User: Which surface does this nanobody cover on its target, a DUF6924 domain-containing protein from Streptomyces?

Target sequence: MDAALVVRTDYGHEPIWRAIVTELTQPWGEDDERAALVHIVDDPAWSDATVEEIRAAAQAGDRTVFLVDSTAIRHSHFAMLAVDLDTTEETIPGQGTFRLEPAAVQEVHMQRFIDNVSFTDYIDQAARDPDNIVWSPY

Starting nanobody: QVQLVESGGGLVQPGGSLRLSCVDSRSILSMANNNWYRQAPGKERELVAALFPLGSAKYADSVKGRFTISRDNAKNTVYLQMRDLKPEDTAVYYCNLAELRSGGGNPWGQGTQVTVSS

Co-folded model of the target and the binder:
Amino acid sequence: MDAALVVRTDYGHEPIWRAIVTELTQPWGEDDERAALVHIVDDPAWSDATVEEIRAAAQAGDRTVFLVDSTAIRHSHFAMLAVDLDTTEETIPGQGTFRLEPAAVQEVHMQRFIDNVSFTDYIDQAARDPDNIVWSPY
Amino acid sequence: QVQLVESGGGLVQPGGSLRLSCVDSRSILSMANNNWYRQAPGKERELVAALFPLGSAKYADSVKGRFTISRDNAKNTVYLQMRDLKPEDTAVYYCNLAELRSGGGNPWGQGTQVTVSS
């Protein structure tokens, strides 16, 4: 399983960014038995990149990318944006995304990698949540 | 082993223009961000301009309105057109690719020196 792909698109709030990275690199799973496996893109060339720009830059084989955007930086739970990479075209801007807490990134990445949970299932899960995010199940 | 090759630098007076070129022999320009960076003596390397795969461009505030990034896919070349050059633009200019899964990063080339002096 390739590392979870995390892209920084907000470059104005370094301490919050570092706190999110710390969360992304924690062990995960029911008893914290799994080491974090993340690939972090921290290059200002991606500043304010749109979902479409990220999709156009994605490589074959990646199912999901996780963005730390300005919304995530300001969010009370630092909810990142998950972007579906299985679609080659987006019919409506912003479709094929959902919000999730940083602690949920590894689980979502794994479930998408093994094709156990569909991206639409996560969209529906977020829509049913009172805060409109996907939480870590642990 | 294949590297991006920068060219087009030189000595120019304030207010002058230069066009930098970056040639990619591997033909991967359309799949990655194509970027120009610069490094002045005693300073850290900074992003100057980024060209996204879909054709949008972003610029450092210090060069907005004066610099234009573009690409010619038929020639595997990225350009940085610099106008109204100022002494603070003096630096070695590098091109590079910003790929999402570039784990070790692409090696930096030698760059091309731009010197703006009266």

Expert: It covers a patch built around the target's W46 and its helical neighbours P44, A45, A56 and A57, next to the strand residues L5, V7 and H39. Acidic residues, including D43, D48, E53 and D62, border this largely nonpolar surface. All structures and outcomes here come from computation, not from experiment.

User: What does L100->Y do in the binder's CDR3?

Expert: Computed binding goes down sharply. The leucine rests against the target's L5, V7, W46 and A57, and its backbone hydrogen bonds to H39. With tyrosine, the binder cannot be placed reliably, perhaps because this greasy pocket does not suit a long side chain with a polar tip.

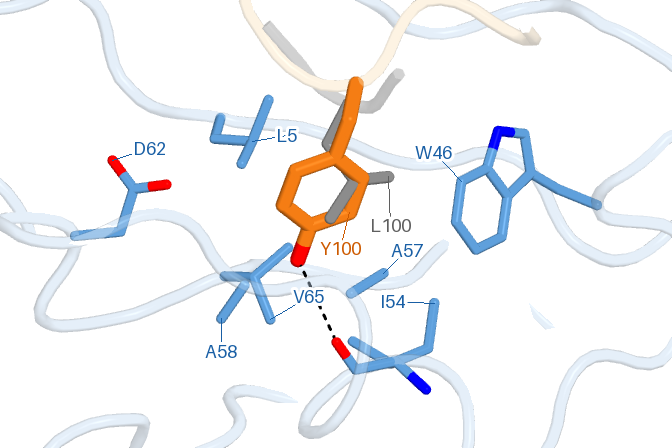
L100->Y near target L5, W46, I54 and A57, with the old side chain gray, the new one orange and target residues blue. Here and below, any dashes link polar atoms that lie close in one sampled model; a bond that most other predictions lack is treated as absent in the text.

User: And M31->I, in CDR1?

Expert: The variant ranks about the same. Methionine only grazes the target's A57, and isoleucine does little more at A56 and A57, while binder R101 loses its packing against target Q59. The starting sequence remains the working design.

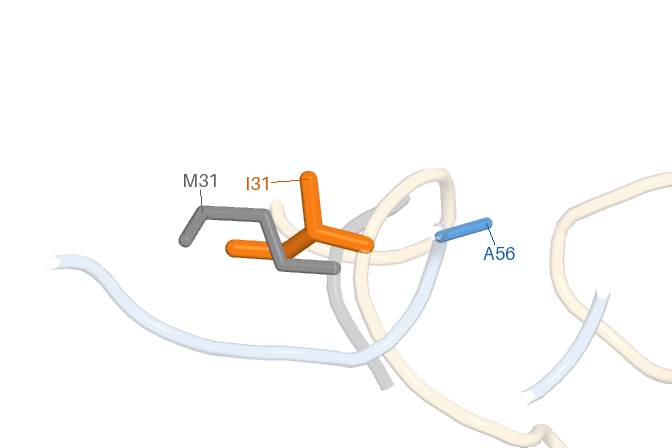
M31->I beside the target's A56.

User: What about S56->K in CDR2 together with A98->D in CDR3?

Expert: The pair is predicted to bind worse. Binder S56 hydrogen bonds to target E53 and binder A98 lies against target W46, but the variant has no dependable pose to compare. A carboxylate beside the tryptophan could be costly, though the effects of the two changes cannot be separated.

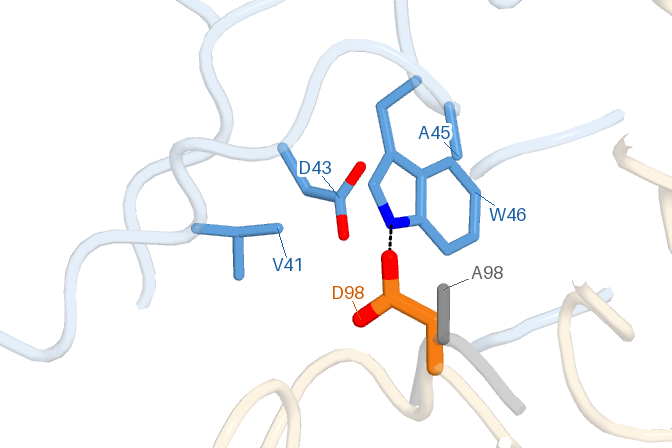
A98->D among target V41, D43, A45 and W46.

User: How does F52->L fare in CDR2?

Expert: Computed binding holds roughly level. The phenyl ring reaches the target's W46, A49 and E53, whereas leucine keeps only E53. Binder L54 also picks up E53, but binder A98 leaves W46. These contacts do not explain why the change costs so little, and F52 stays.

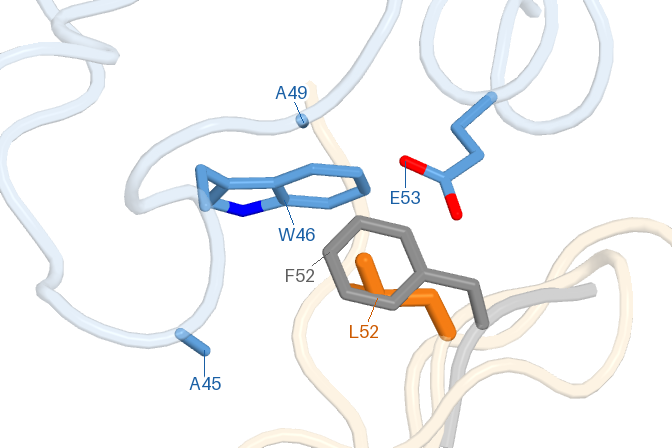
F52->L with target A45, W46, A49 and E53.

User: What happens with S102->N in CDR3?

Expert: The ranking is essentially unchanged, and the change is not kept. Serine just brushes the target's H39 and asparagine finds no consistent partner, so little seems to be at stake in this swap.

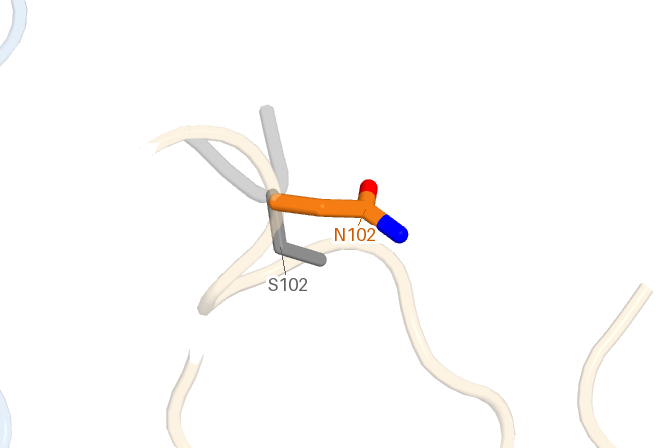
S102->N, with no target residue near enough to be drawn.

User: And its neighbour, R101->F?

Expert: The modelled interface deteriorates severely. Arginine forms a salt bridge with the target's D62, hydrogen bonds to the backbone of A3 and leans on L5 and Q59. Phenylalanine offers neither the charge nor side-chain hydrogen bonds, which may be why no trustworthy complex emerges.

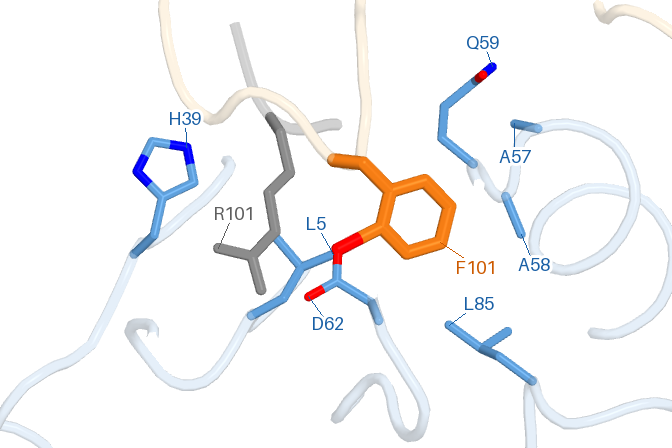
R101->F near target L5, H39, Q59 and D62.

User: What does L100->P give?

Expert: It ranks far worse, with no clear binding position. Proline has less reach than leucine toward the target's L5, V7 and W46. It also removes the backbone NH and restricts the loop, which could disturb the hydrogen bond to target H39.

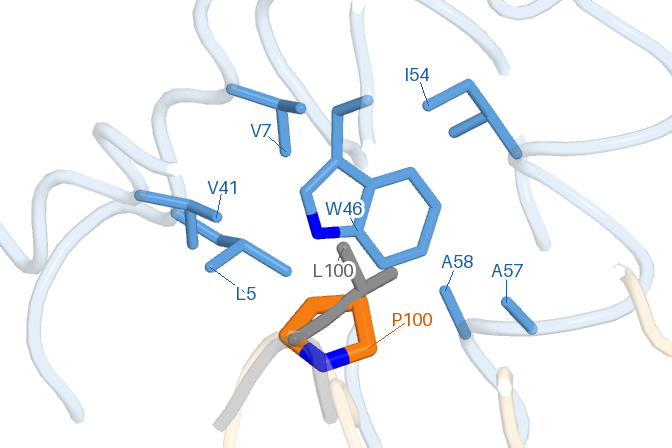
L100->P among target L5, V7, V41 and W46.

User: How about N33->S in CDR1?

Expert: It is predicted to bind about as well. Serine still touches the target's W46 but gives up asparagine's hydrogen bond to the A45 backbone. Elsewhere, binder K58 loses its bond to target D48, while binder P53 gains contact with W46, possibly offsetting the losses. N33 is retained.

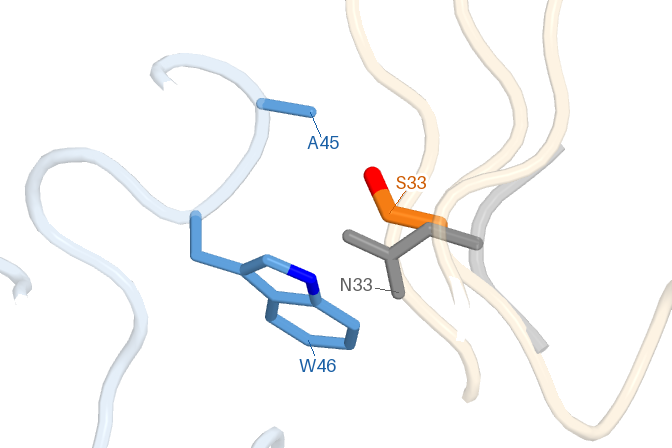
N33->S beside target A45 and W46.

User: What comes of E99->I in CDR3?

Expert: Computed binding goes up, and this variant becomes the working design. Glutamate hardly reaches the target's W46 and Q59, while isoleucine settles against Q59. The neighbouring contacts shift too: binder L100 gains target V41 and I54 while releasing L5 and H39, and binder R101 loses its bond to target A3. The benefit may come from this repacking, from removing a negative charge near an acidic target, or from both.

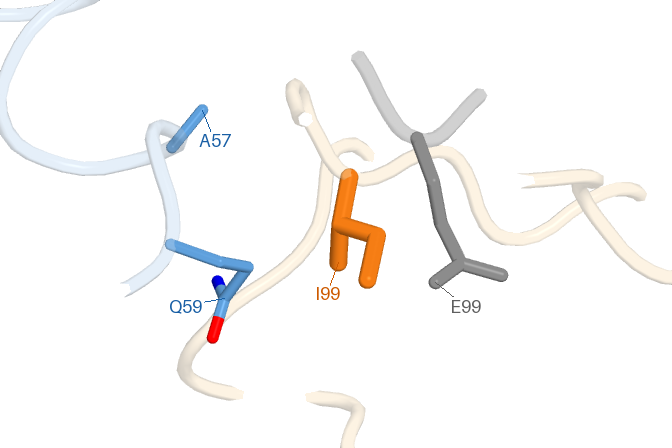
E99->I next to target A57 and Q59.

User: With I99 in place, what does N33->W do?

Expert: This variant ranks worse. Tryptophan lies against the target's A45 and W46 but lacks the hydrogen bond to A45. Binder F52 also loses target W46, and binder L100 loses its backbone bond to A57 and its packing against A58. Since serine drops the A45 bond without clear cost, bulk is the likelier problem.

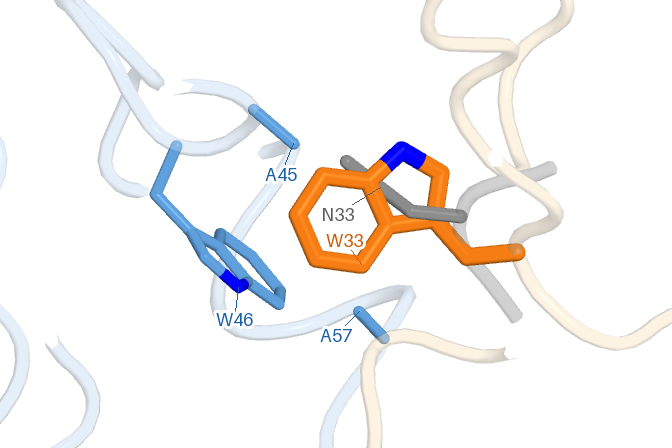
N33->W with target A45, W46 and A57.

User: And I99->V?

Expert: Computed binding stays about where it is, so the working design keeps I99. The shorter valine gives up packing against target Q59 and only skims A57 and A60, while binder R101 trades packing on Q59 for A60. That suggests isoleucine's own contact with Q59 is not essential to its advantage over glutamate.

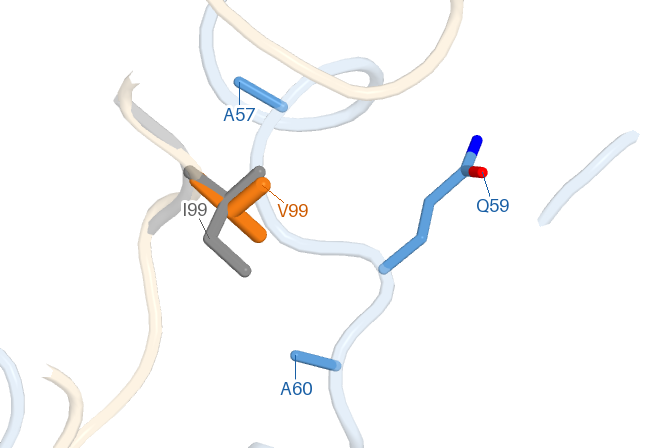
I99->V near target A57, Q59 and A60.

User: What about L100->N?

Expert: It is predicted to bind far worse. In the working design, leucine is surrounded by the target's V7, V41, W46, I54, A57 and A58, and with asparagine the binder's placement becomes uncertain. The two side chains are similar in size, so the probable cost is burying a polar amide among nonpolar groups.

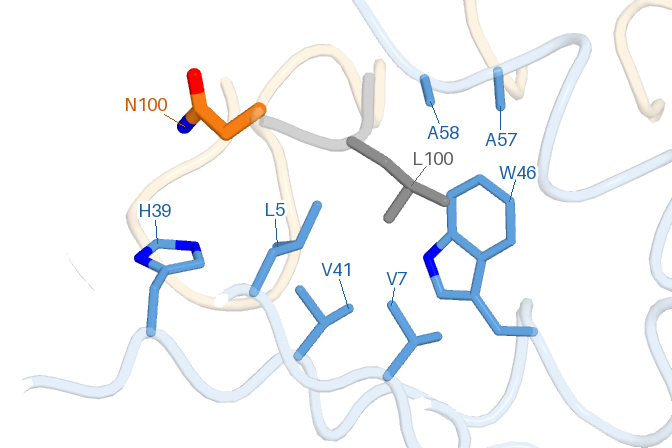
L100->N laid onto the earlier design's pose, among target V7, V41, W46 and A57.

User: Further along CDR3, how does G103->I do?

Expert: The modelled interface deteriorates. Glycine's backbone hydrogen bonds to the target's H39, whereas isoleucine makes no lasting contact. Binder L100 takes over H39, and binder L47 and A50 come away from target A45. A branched residue may prevent a loop shape that glycine allows.

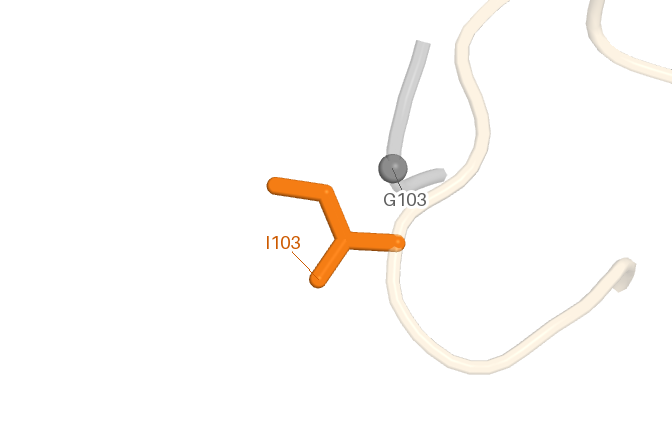
G103->I, with the old binder laid onto the new pose and no target residue close enough to show.

User: What if F52->M and G103->H come together?

Expert: Computed binding goes down. Methionine keeps phenylalanine's contacts with the target's W46, A49 and E53, but histidine loses glycine's bond to H39. Binder I99 and L100 also let go of target Q59 and I54, respectively. The resemblance to G103->I casts suspicion on the histidine, although neither change is tested alone.

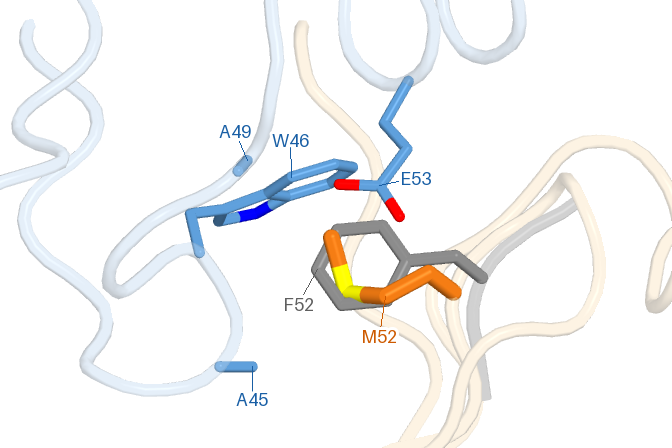
F52->M beside target A45, W46, A49 and E53.

User: And G104->T, also in CDR3?

Expert: The variant is predicted to bind worse. This glycine has only a glancing contact with the target's H39, and threonine has no stable one. As with G103->I, binder L47 and A50 lose target A45, and framework Y37 stops packing against target D43. The effect is probably indirect, through the shape of the loop.

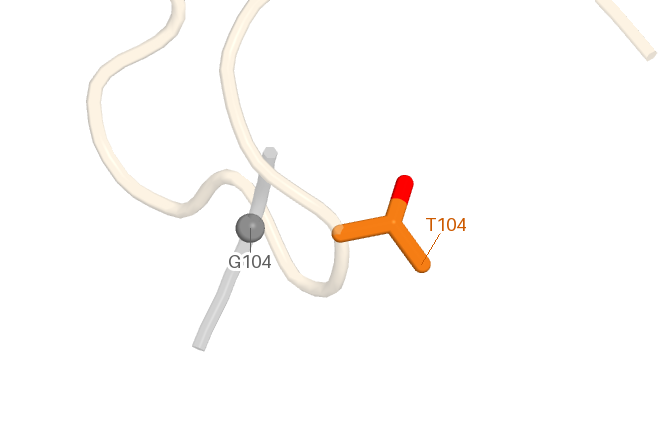
G104->T, with the old binder laid onto the new pose and no target residue within drawing range.

User: What is the result of L100->W?

Expert: Computed binding goes down steeply. Leucine's fit against the target's V7, V41, W46 and I54 gives way to a complex that cannot be modelled with confidence. Tryptophan is largely hydrophobic, but its double ring is presumably too big for this pocket.

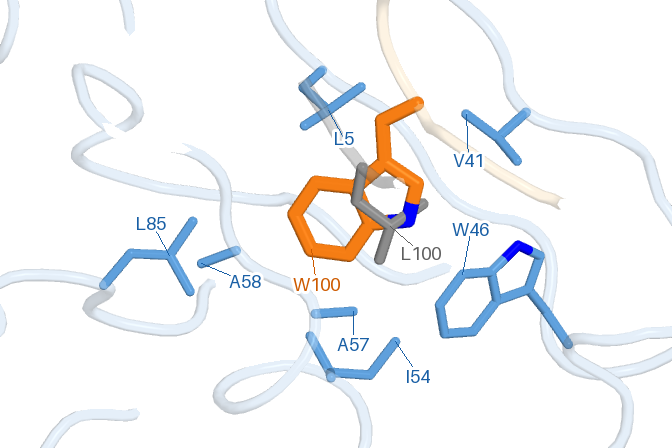
L100->W among target L5, V41, W46 and I54.

User: In CDR2, what does S56->R do?

Expert: The modelled interface improves, and R56 joins I99 in the working design. Serine's hydrogen bond to the target's E53 becomes a salt bridge, and arginine also reaches the backbone of D48. Binder K58 adds a hydrogen bond to the backbone of target P44. A long, positive side chain appears to suit this acidic edge. That hints that A98->D is the liability in the earlier pair with S56->K, though lysine need not behave like arginine.

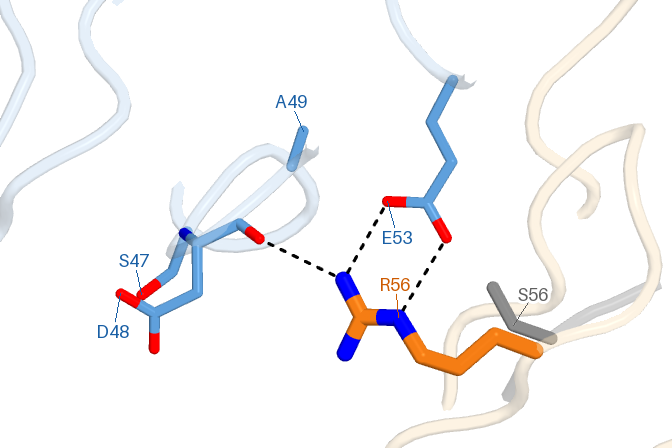
S56->R with target S47, D48, A49 and E53.

User: What about M31->I combined with L100->F?

Expert: The pair ranks better, and both changes are carried forward. Isoleucine sits against the target's A57 and Q59, which methionine only brushes. Phenylalanine keeps leucine's packing partners, adds target L5, and makes its backbone hydrogen bond with H39 instead of A57. Binder N33 and N35 gain packing against target A45, while binder S102 and G103 lose their hydrogen bonds to the target.

The ring plausibly fills the pocket without tyrosine's hydroxyl or tryptophan's width. M31->I alone makes little difference in the starting design, but the background now differs, so the gain belongs to the pair.

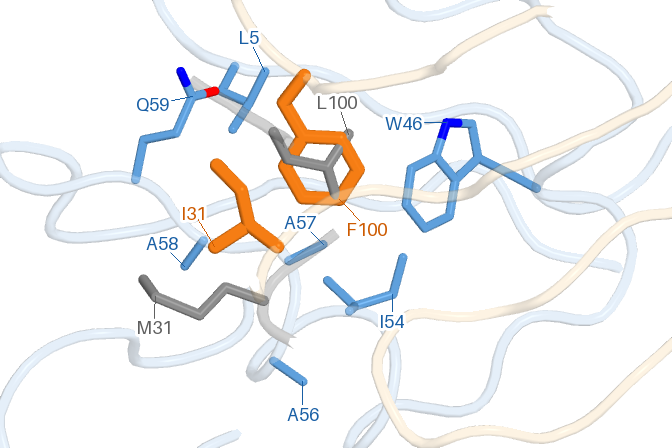
L100->F and M31->I near target L5, W46, I54, A57 and Q59.

User: Which design is best overall?

Expert: The one carrying M31->I, S56->R, E99->I and L100->F. It is predicted to bind far better than the start, and its interface is modelled with confidence.

Final sequence: QVQLVESGGGLVQPGGSLRLSCVDSRSILSIANNNWYRQAPGKERELVAALFPLGRAKYADSVKGRFTISRDNAKNTVYLQMRDLKPEDTAVYYCNLAIFRSGGGNPWGQGTQVTVSS

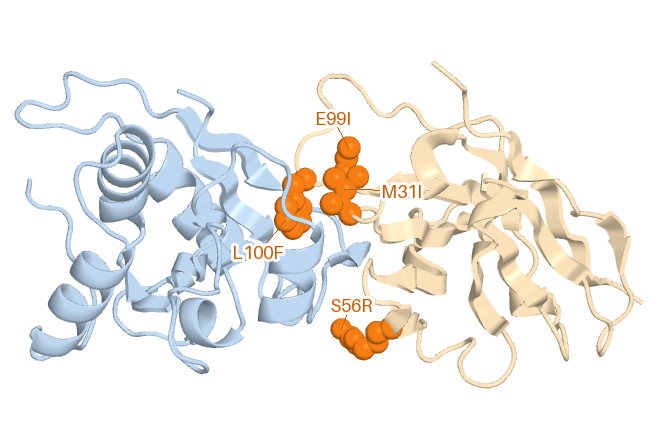
The whole final complex, with the target pale blue, the binder pale orange and the side chains that differ from the start as orange spheres.

User: So what does this target want from a binder?

Expert: The predictions favor a nonpolar side chain of the right size at binder position 100, in the pocket lined by the target's L5, V7, V41, W46 and I54. Leucine fits, and the best design has phenylalanine there together with I31. Around this core they favor positive charge, with binder R101 meeting target D62 and binder R56 meeting target E53. At binder position 99, isoleucine is preferred to glutamate, and valine does about as well.

Binder F52, P53, L54 and A98 cover the target's helical surface, while binder N33, Y37 and K58 supply hydrogen bonds. There is some latitude here, as leucine at 52 and serine at 33 are each tolerated.

The predictions argue most strongly against tyrosine, tryptophan, asparagine or proline at binder position 100, and against phenylalanine at 101. They also disfavor tryptophan at 33 and, less certainly, aspartate at 98. Positions 103 and 104 are best left as glycine, which seems to let CDR3 take the shape this surface needs.